Designing a minibinder against a DUF1360 domain-containing protein

The starting design is a helical minibinder of 74 residues: SPNMVKAEVRKALAKRGEPSKEDVIHIVRHHLRRARHAGEVSPEEMVEVRLDAVKDHPDVAEELAEVVMEVINQ

Its target is a DUF1360 domain-containing protein: MDWLLFFVCILATWRITHLVQAEDGPFDMIFKLRKMMGNSQVGKMMDCFYCLSIWTAIPSALLLGDTWPVRIVYWLALSGAAIIIEQLVSGHKNQ

Predicted structure:
């Protein structure tokens, strides 16, 4: 198991999820996209960090896993780790 | 907590300067959904967030009431 690659994938999952959920992006692109989605199912999902982390973890899970059972385990682990990082980061920002 | 969500909404609206009605509605919807999914606000507390936003943007009061109902029913 490549532990460095695993930790890099956790950070990438968190970073992309946070960008889509909480940030405006370059030239307000994510803000505009989120506004355009409005009350659609995609718009509702973009406002949910937990939901987005499931989707953003998929590419890393495919990269890390060799078999489908292992990919599913990585998928859930990456999503869970990204959620934990978000909770830790949000706690520090409240100071 | 509802005070933190109110602060987030105020900051986002201030960043926009003079936001359009649609921008105000979007910003409030986004922050309420985020807070609801994170378990940071109850339905009663969402009404507080709406009322705070309406103080500065009374022209969208009815639309924000609809947003609160949308988020509650998610």
């Amino acid at each position: 198991m490549d532990w460095l690659l695993f930790f890099v994938c956790i950070l990438a999952t968190w970073r992309i999820t946070h960008l889509v959920q909480a940030e405006d992006g370059p030239f307000d692109m994510i803000f505009k996209l989120r506004k355009m989605m409005g009350n659609s199912q995609v718009g509702k999902m973009m406002d949910c960090f937990y939901c987005l982390s499931i989707w953003t973890a998929i590419p890393s899970a495919l990269l890390l896993g060799d078999t489908w059972p292992v990919r599913i385990v990585y998928w859930l682990a990456l999503s869970g780790a990204a959620i934990i990082i978000e909770q830790l980061v949000s706690g520090h920002k409240n100071q | 907590s509802p005070n933190m969500v109110k602060a987030e909404v105020r900051k986002a609206l201030a960043k926009r300067g003079e936001p359009s009605k649609e921008d105000v509605i979007h910003i409030v919807r986004h922050h309420l959904r985020r807070a609801r999914h994170a378990g940071e606000v109850s339905p009663e507390e969402m009404v507080e967030v709406r009322l705070d936003a309406v103080k500065d943007h009374p022209d969208v009061a009815e639309e924000l009431a609809e947003v609160v109902m949308e988020v509650i029913n998610q």

The binder rests mainly on its second helix. There, Asp23 forms a salt bridge with target Lys35, His26 and Ile27 lie against target Phe31, His30 and Arg33 bond to target Asp47, and His37 meets target Cys48. From helix 1, Lys15 and Arg16 pair with target Asp24, while Glu70 in helix 4 touches target Asn39. All structures and binding effects here come from computation and still await testing at the bench.

What happens with R16I+E70P, in helices 1 and 4? The pair is predicted to be damaging, and the starting design remains the running best. Binder Arg16 had paired with target Asp24 and Asp28 and lain against Phe31, while Glu70 touched target Asn39; the new design cannot be placed reliably. Isoleucine has no charge to offer those acids, and proline can disrupt a helix, so either could be responsible.

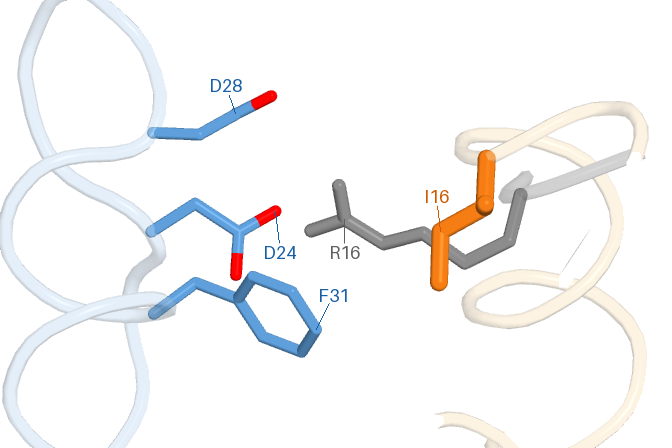
R16I beside target Asp24, Asp28 and Phe31, with the old side chain in gray, the new one in orange and target residues in blue. Each close-up shows one of several predicted models, with close polar atoms joined by dashes; the discussion ignores those that don't recur across predictions.

How does M4R+R34K+H37W fare? It is predicted to be advantageous and becomes the running best. Binder position 4, in helix 1, only grazes target Asn94 before and after. In helix 2, Lys34 settles against target Gln21 and Asp47, which the arginine hardly touched, and Trp37 covers target Asp47 as well as Cys48. Closer packing at this end of the helix is a plausible cause, though no single substitution can claim the gain.

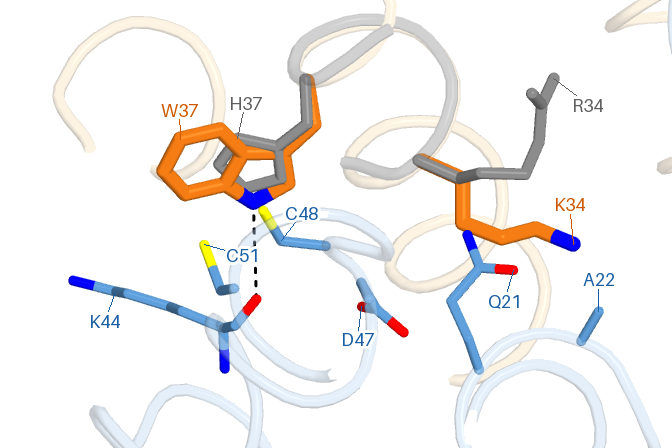
H37W and R34K with target Gln21, Lys44, Asp47, Cys48 and Cys51.

And H26A alone, in helix 2? This is predicted to be strongly advantageous, and it is carried forward. The histidine lay against target Phe31, Arg34 and Lys35, whereas alanine touches only Lys35. Binder His30 gains a hydrogen bond to target Arg34, and binder Arg33 loses one to target Asn39. Perhaps the ring crowded this patch, and a small side chain that favors helices lets its neighbors sit better.

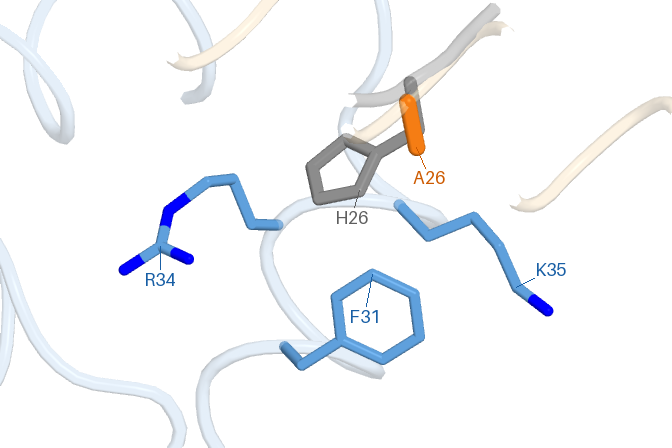
H26A with target Phe31, Arg34 and Lys35.

What if D23W+R33Y puts aromatic rings on helix 2? The prediction is severe damage, with no dependable placement on the target. Binder Asp23 had touched target Phe31 and paired with Lys35. Binder Arg33 had paired with target Asp47 and bonded to the backbone of Gly38 and Gly43. Lost charge or added bulk at either position may be to blame.

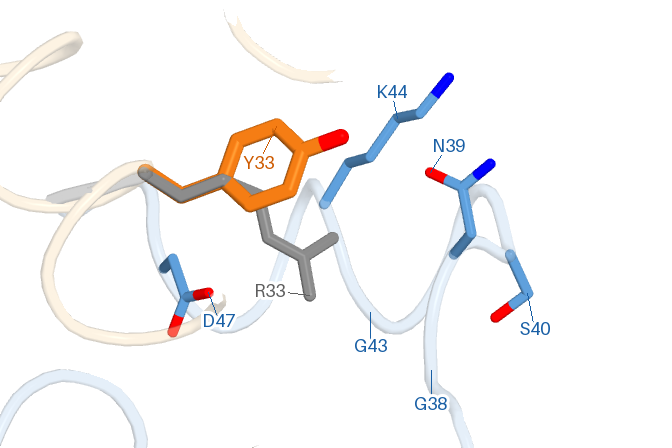
R33Y laid onto the earlier design's pose, with target Gly38, Gly43, Lys44 and Asp47.

Where does K15D+E22I+E70R lead? It too is predicted to be highly damaging, and its binding mode is uncertain. Binder Glu22, in helix 2, had only brushed target Lys35, and Glu70 had rested on target Asn39. Binder Lys15 had a salt bridge to target Asp24, so aspartate there would presumably turn attraction into repulsion, although that substitution is not tested alone.

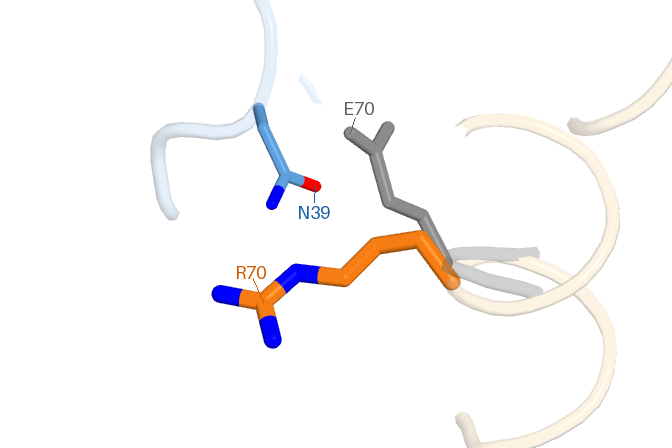
E70R laid onto the earlier design's pose, beside target Asn39.

What about R33G+E70N? This design is predicted to be advantageous and takes over as the running best. Glycine gives up the arginine's salt bridge and backbone hydrogen bonds, scarcely reaching target Asp47, while Asn70 stays against target Asn39. Elsewhere, binder Arg29 now meets that asparagine, Trp37 reaches target Cys51, and His30 gains a bond to the backbone of target Gln21 while losing its packing against Asp47. Removing a long side chain may let helix 2 reseat, though the change at position 70 could also contribute.

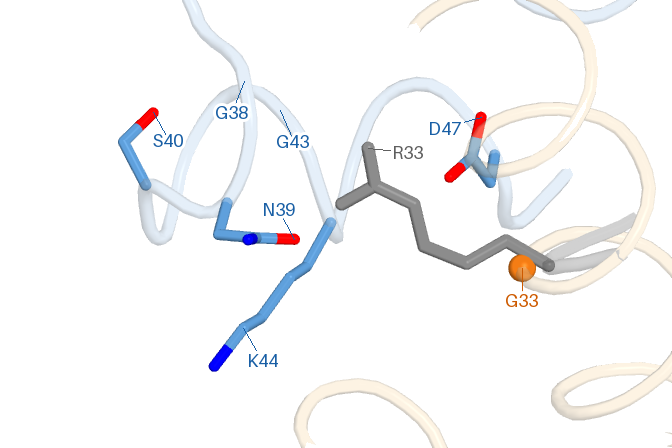
R33G with target Gly38, Asn39, Gly43, Lys44 and Asp47.

What does S1L do in the binder's opening loop? It is predicted to be very damaging. Neither serine nor leucine holds a lasting contact with the target, so the contacts do not explain the loss.

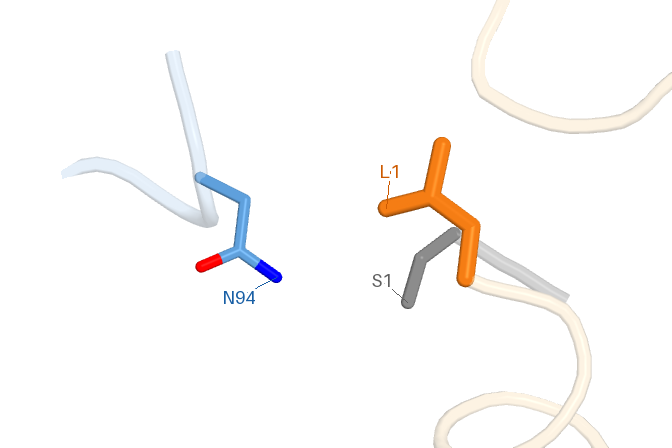
S1L with target Asn94.

How about E22K+D23E+E40D? Heavy damage is predicted. Binder position 22 still only skims target Lys35, and position 40, in a loop, has no stable partner. Glu23 keeps its contact with target Phe31 but loses the salt bridge to Lys35, suggesting that the acid's length matters as well as its charge. Binder His30 also loses its bond to the backbone of target Gln21, and a new salt bridge from binder Arg29 to target Asp47 does not rescue the design.

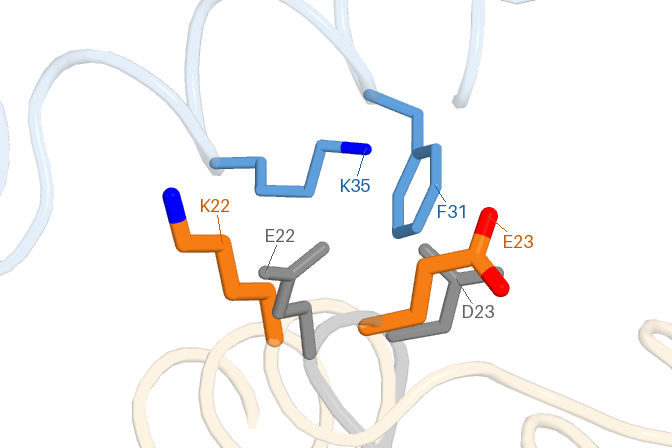
D23E and E22K with target Phe31 and Lys35.

What comes of placing serines in helix 2 with A26S+W37S? The combination is predicted to be damaging. Ser26 touches target Lys35 as alanine did. Trp37 had spread over target Asp47, Cys48 and Cys51 and bonded to the backbone of Lys44; serine retains packing only with Cys48 and bonds to the backbone of Asp47. That polar contact is probably a poor exchange for the broad indole surface.

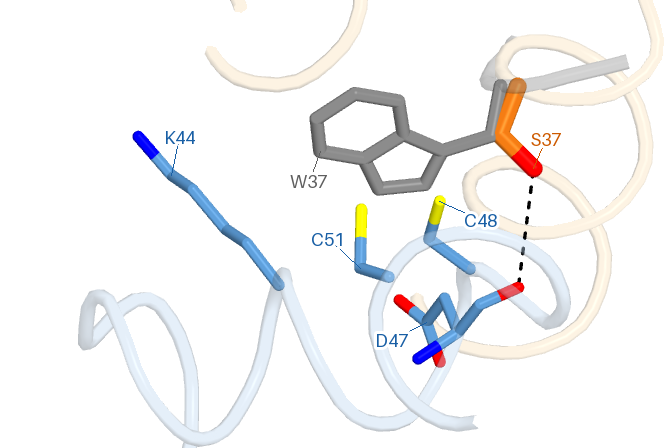
W37S with target Lys44, Asp47, Cys48 and Cys51.

What follows from H30G+A38S+N70Q? It is predicted to be severely damaging, and no trustworthy arrangement of the complex emerges. Binder Ala38 had no regular contact, and Asn70 lay against target Asn39. Binder His30, however, had hydrogen bonds to target Arg34, Asp47 and the backbone of Gln21. Glycine removes that side chain and tends to loosen helices, making it the likeliest cause.

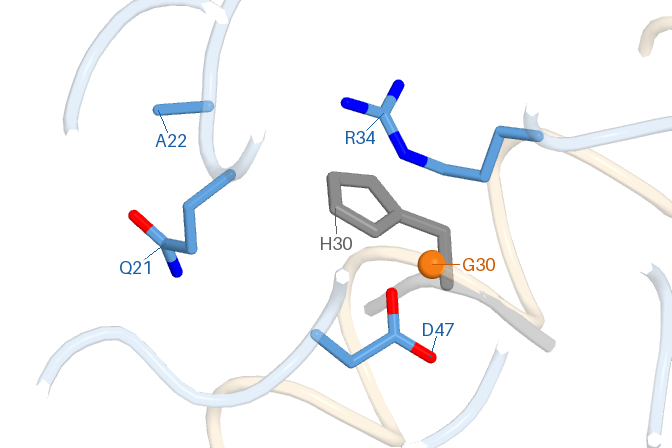
H30G with target Gln21, Ala22, Arg34 and Asp47.

And R4T+D23E+E40M? The predicted effect is damaging. Binder positions 4 and 40 make no persistent contact before or after, while Glu23 again stays on target Phe31 without the salt bridge to Lys35. The repetition strengthens the case for aspartate, although glutamate arrives with other substitutions both times.

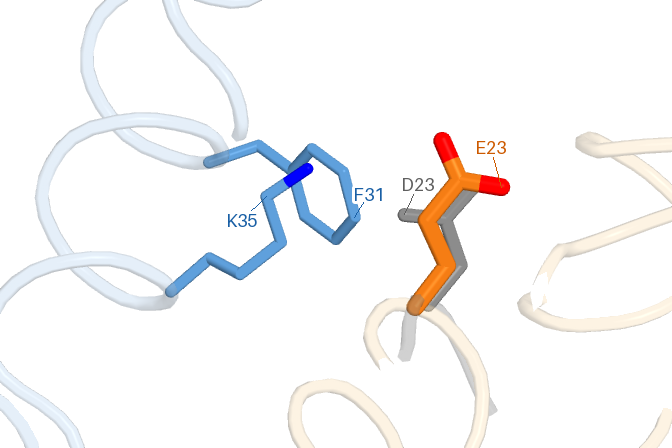
D23E with target Phe31 and Lys35.

How does helix 2 take A26S+R29F? This pair is predicted to be strongly damaging. Ser26 still meets target Lys35. Phe29 lies against target Gly38 and Asn39 as arginine did, but cannot supply its hydrogen bond to Asn39, and binder Asn70 loses touch with that residue too. This target loop seems to suit a polar partner, though serine may share the blame.

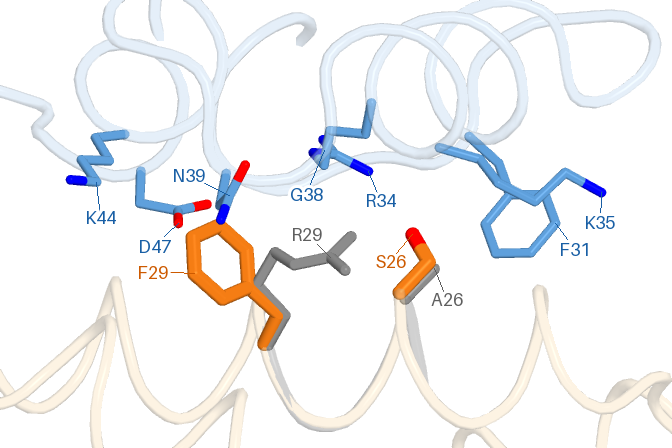
R29F and A26S with target Phe31, Lys35, Gly38 and Asn39.

What happens when K34R+Q74A restores an original arginine and changes the last residue? The design is predicted to suffer badly. Binder Arg34 touches target Ala22 in addition to Gln21 and Asp47, and Ala74 remains against target Lys44. No partner is lost, so the contacts leave this result unexplained.

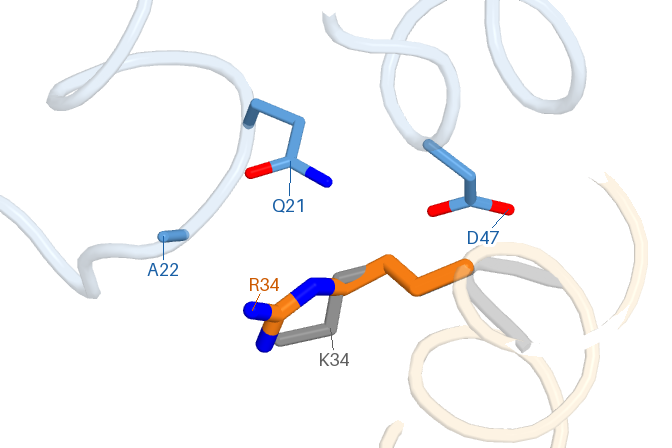
K34R with target Gln21, Ala22 and Asp47.

What of R16K+Q74D? It is predicted to be highly damaging. Yet Lys16 preserves the arginine's contacts with target Asp24, Asp28 and Phe31, Asp74 adds a salt bridge to target Lys44, and binder Ala26 now reaches target Phe31. Nothing here accounts for the loss, a reminder that added contacts need not improve predicted binding.

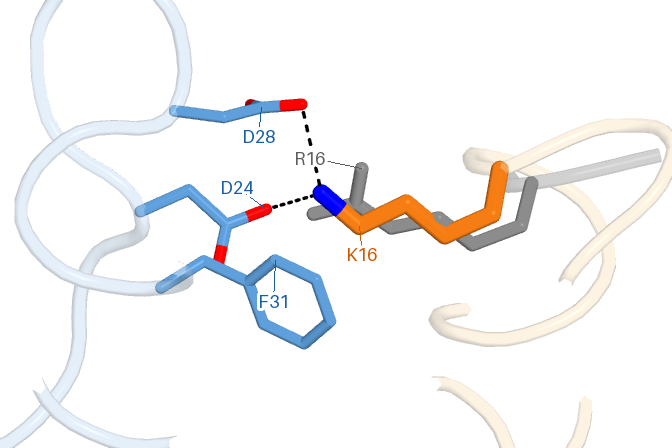
R16K with target Asp24, Asp28 and Phe31.

How does a polar substitution at the binder's first position, S1N, turn out? It is predicted to be damaging. Asparagine, like serine, finds no steady partner, although binder Arg29 gains a salt bridge to target Asp47. Since leucine also loses here, serine may help start the binder's first helix, but the contacts offer no evidence for that.

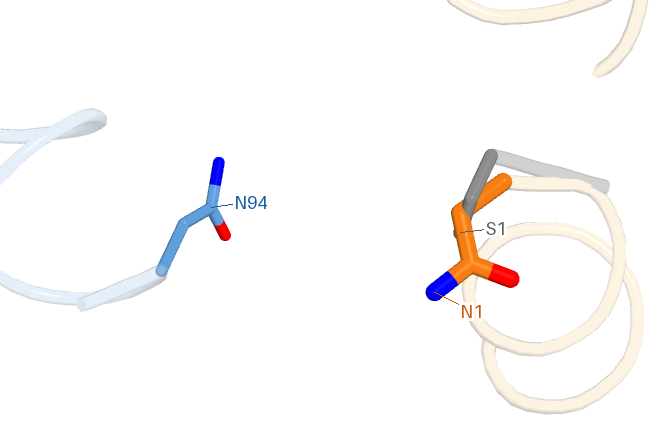
S1N with target Asn94.

What does K34N do by itself? The substitution is predicted to be severely damaging. Binder Lys34 had lain along target Gln21 and Asp47; asparagine offers only a hydrogen bond to Gln21, and binder His30 loses its bond to target Arg34. Lysine's long, flexible chain and positive charge may suit this spot beside an acid. Charge alone seems insufficient, since arginine here belongs to the poorer design in each comparison.

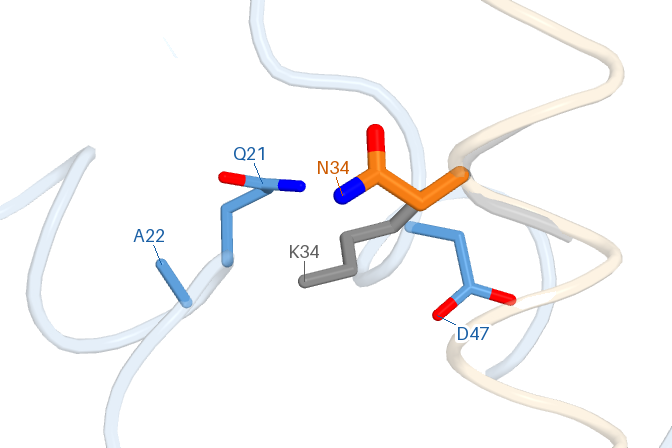
K34N with target Gln21, Ala22 and Asp47.

Where does E22R+I27R+G33Q, all in helix 2, leave the design? Predicted damage is large, and the binder has no well-defined position. Glu22 and Gly33 had only grazed target Lys35 and Asp47, respectively, but Ile27 had rested on target Phe31. Arginine replaces that hydrophobic contact with a charge near basic target residues, and glutamine refills the space at position 33; either could unsettle the fit.

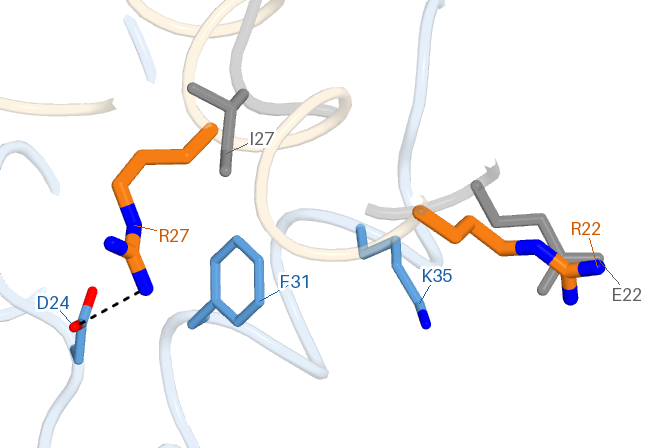
I27R and E22R laid onto the earlier design's pose, with target Asp24, Phe31 and Lys35.

What if K34R+W37H+N70E returns these positions to their starting residues? The reversal is predicted to be very damaging. Binder Arg34 again adds target Ala22, and Glu70 keeps target Asn39. His37 holds target Asp47 and Cys48 but lacks tryptophan's reach to Cys51 and its bond to the backbone of Lys44. This fits a preference for Lys34 and Trp37 without separating their effects.

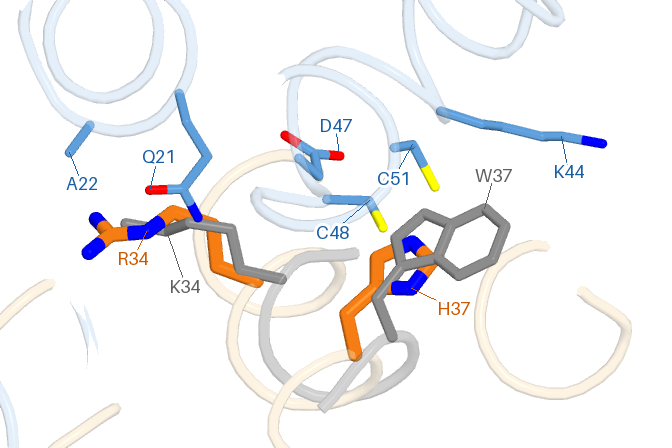
W37H and K34R with target Gln21, Ala22, Lys44, Asp47, Cys48 and Cys51.

The best design overall carries M4R+H26A+R33G+R34K+H37W+E70N. It is predicted to be far better than the start, with a confidently modelled interface, and its sequence is: SPNRVKAEVRKALAKRGEPSKEDVIAIVRHHLGKARWAGEVSPEEMVEVRLDAVKDHPDVAEELAEVVMNVINQ

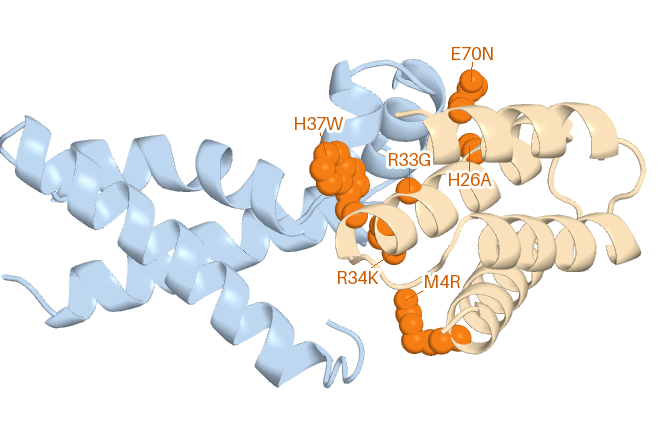
The whole final complex, with the target in pale blue, the binder in pale orange and side chains that differ from the start as orange spheres.

So what does this target want? The predictions favor a binder whose second helix carries most of the interface: a short acid at 23 for target Lys35, hydrophobic Ile27 on target Phe31, Arg29 bonding to target Asn39, and His30 linking target Gln21, Arg34 and Asp47. Farther along, they favor lysine at 34 against target Gln21 and Asp47, and a broad tryptophan at 37 over target Cys48 and Cys51. Between these belong small residues, alanine at 26 and glycine at 33. Binder Lys15 and Arg16 supply positive charge to the target's acidic loop, while Asn70 and Gln74 rest on target Asn39 and Lys44.

The evidence is most direct for binder Ala26, Lys34 and Ser1, each tested by single substitutions, even though Ser1 makes no lasting contact. The other preferences rest on combined changes. With that caution, the predictions argue against bulk at 26 or 33, a longer acid at 23, charge at 27, an aromatic ring at 29, shrinking 30, 34 or 37, and replacing the residues at 1, 15, 16 or 74.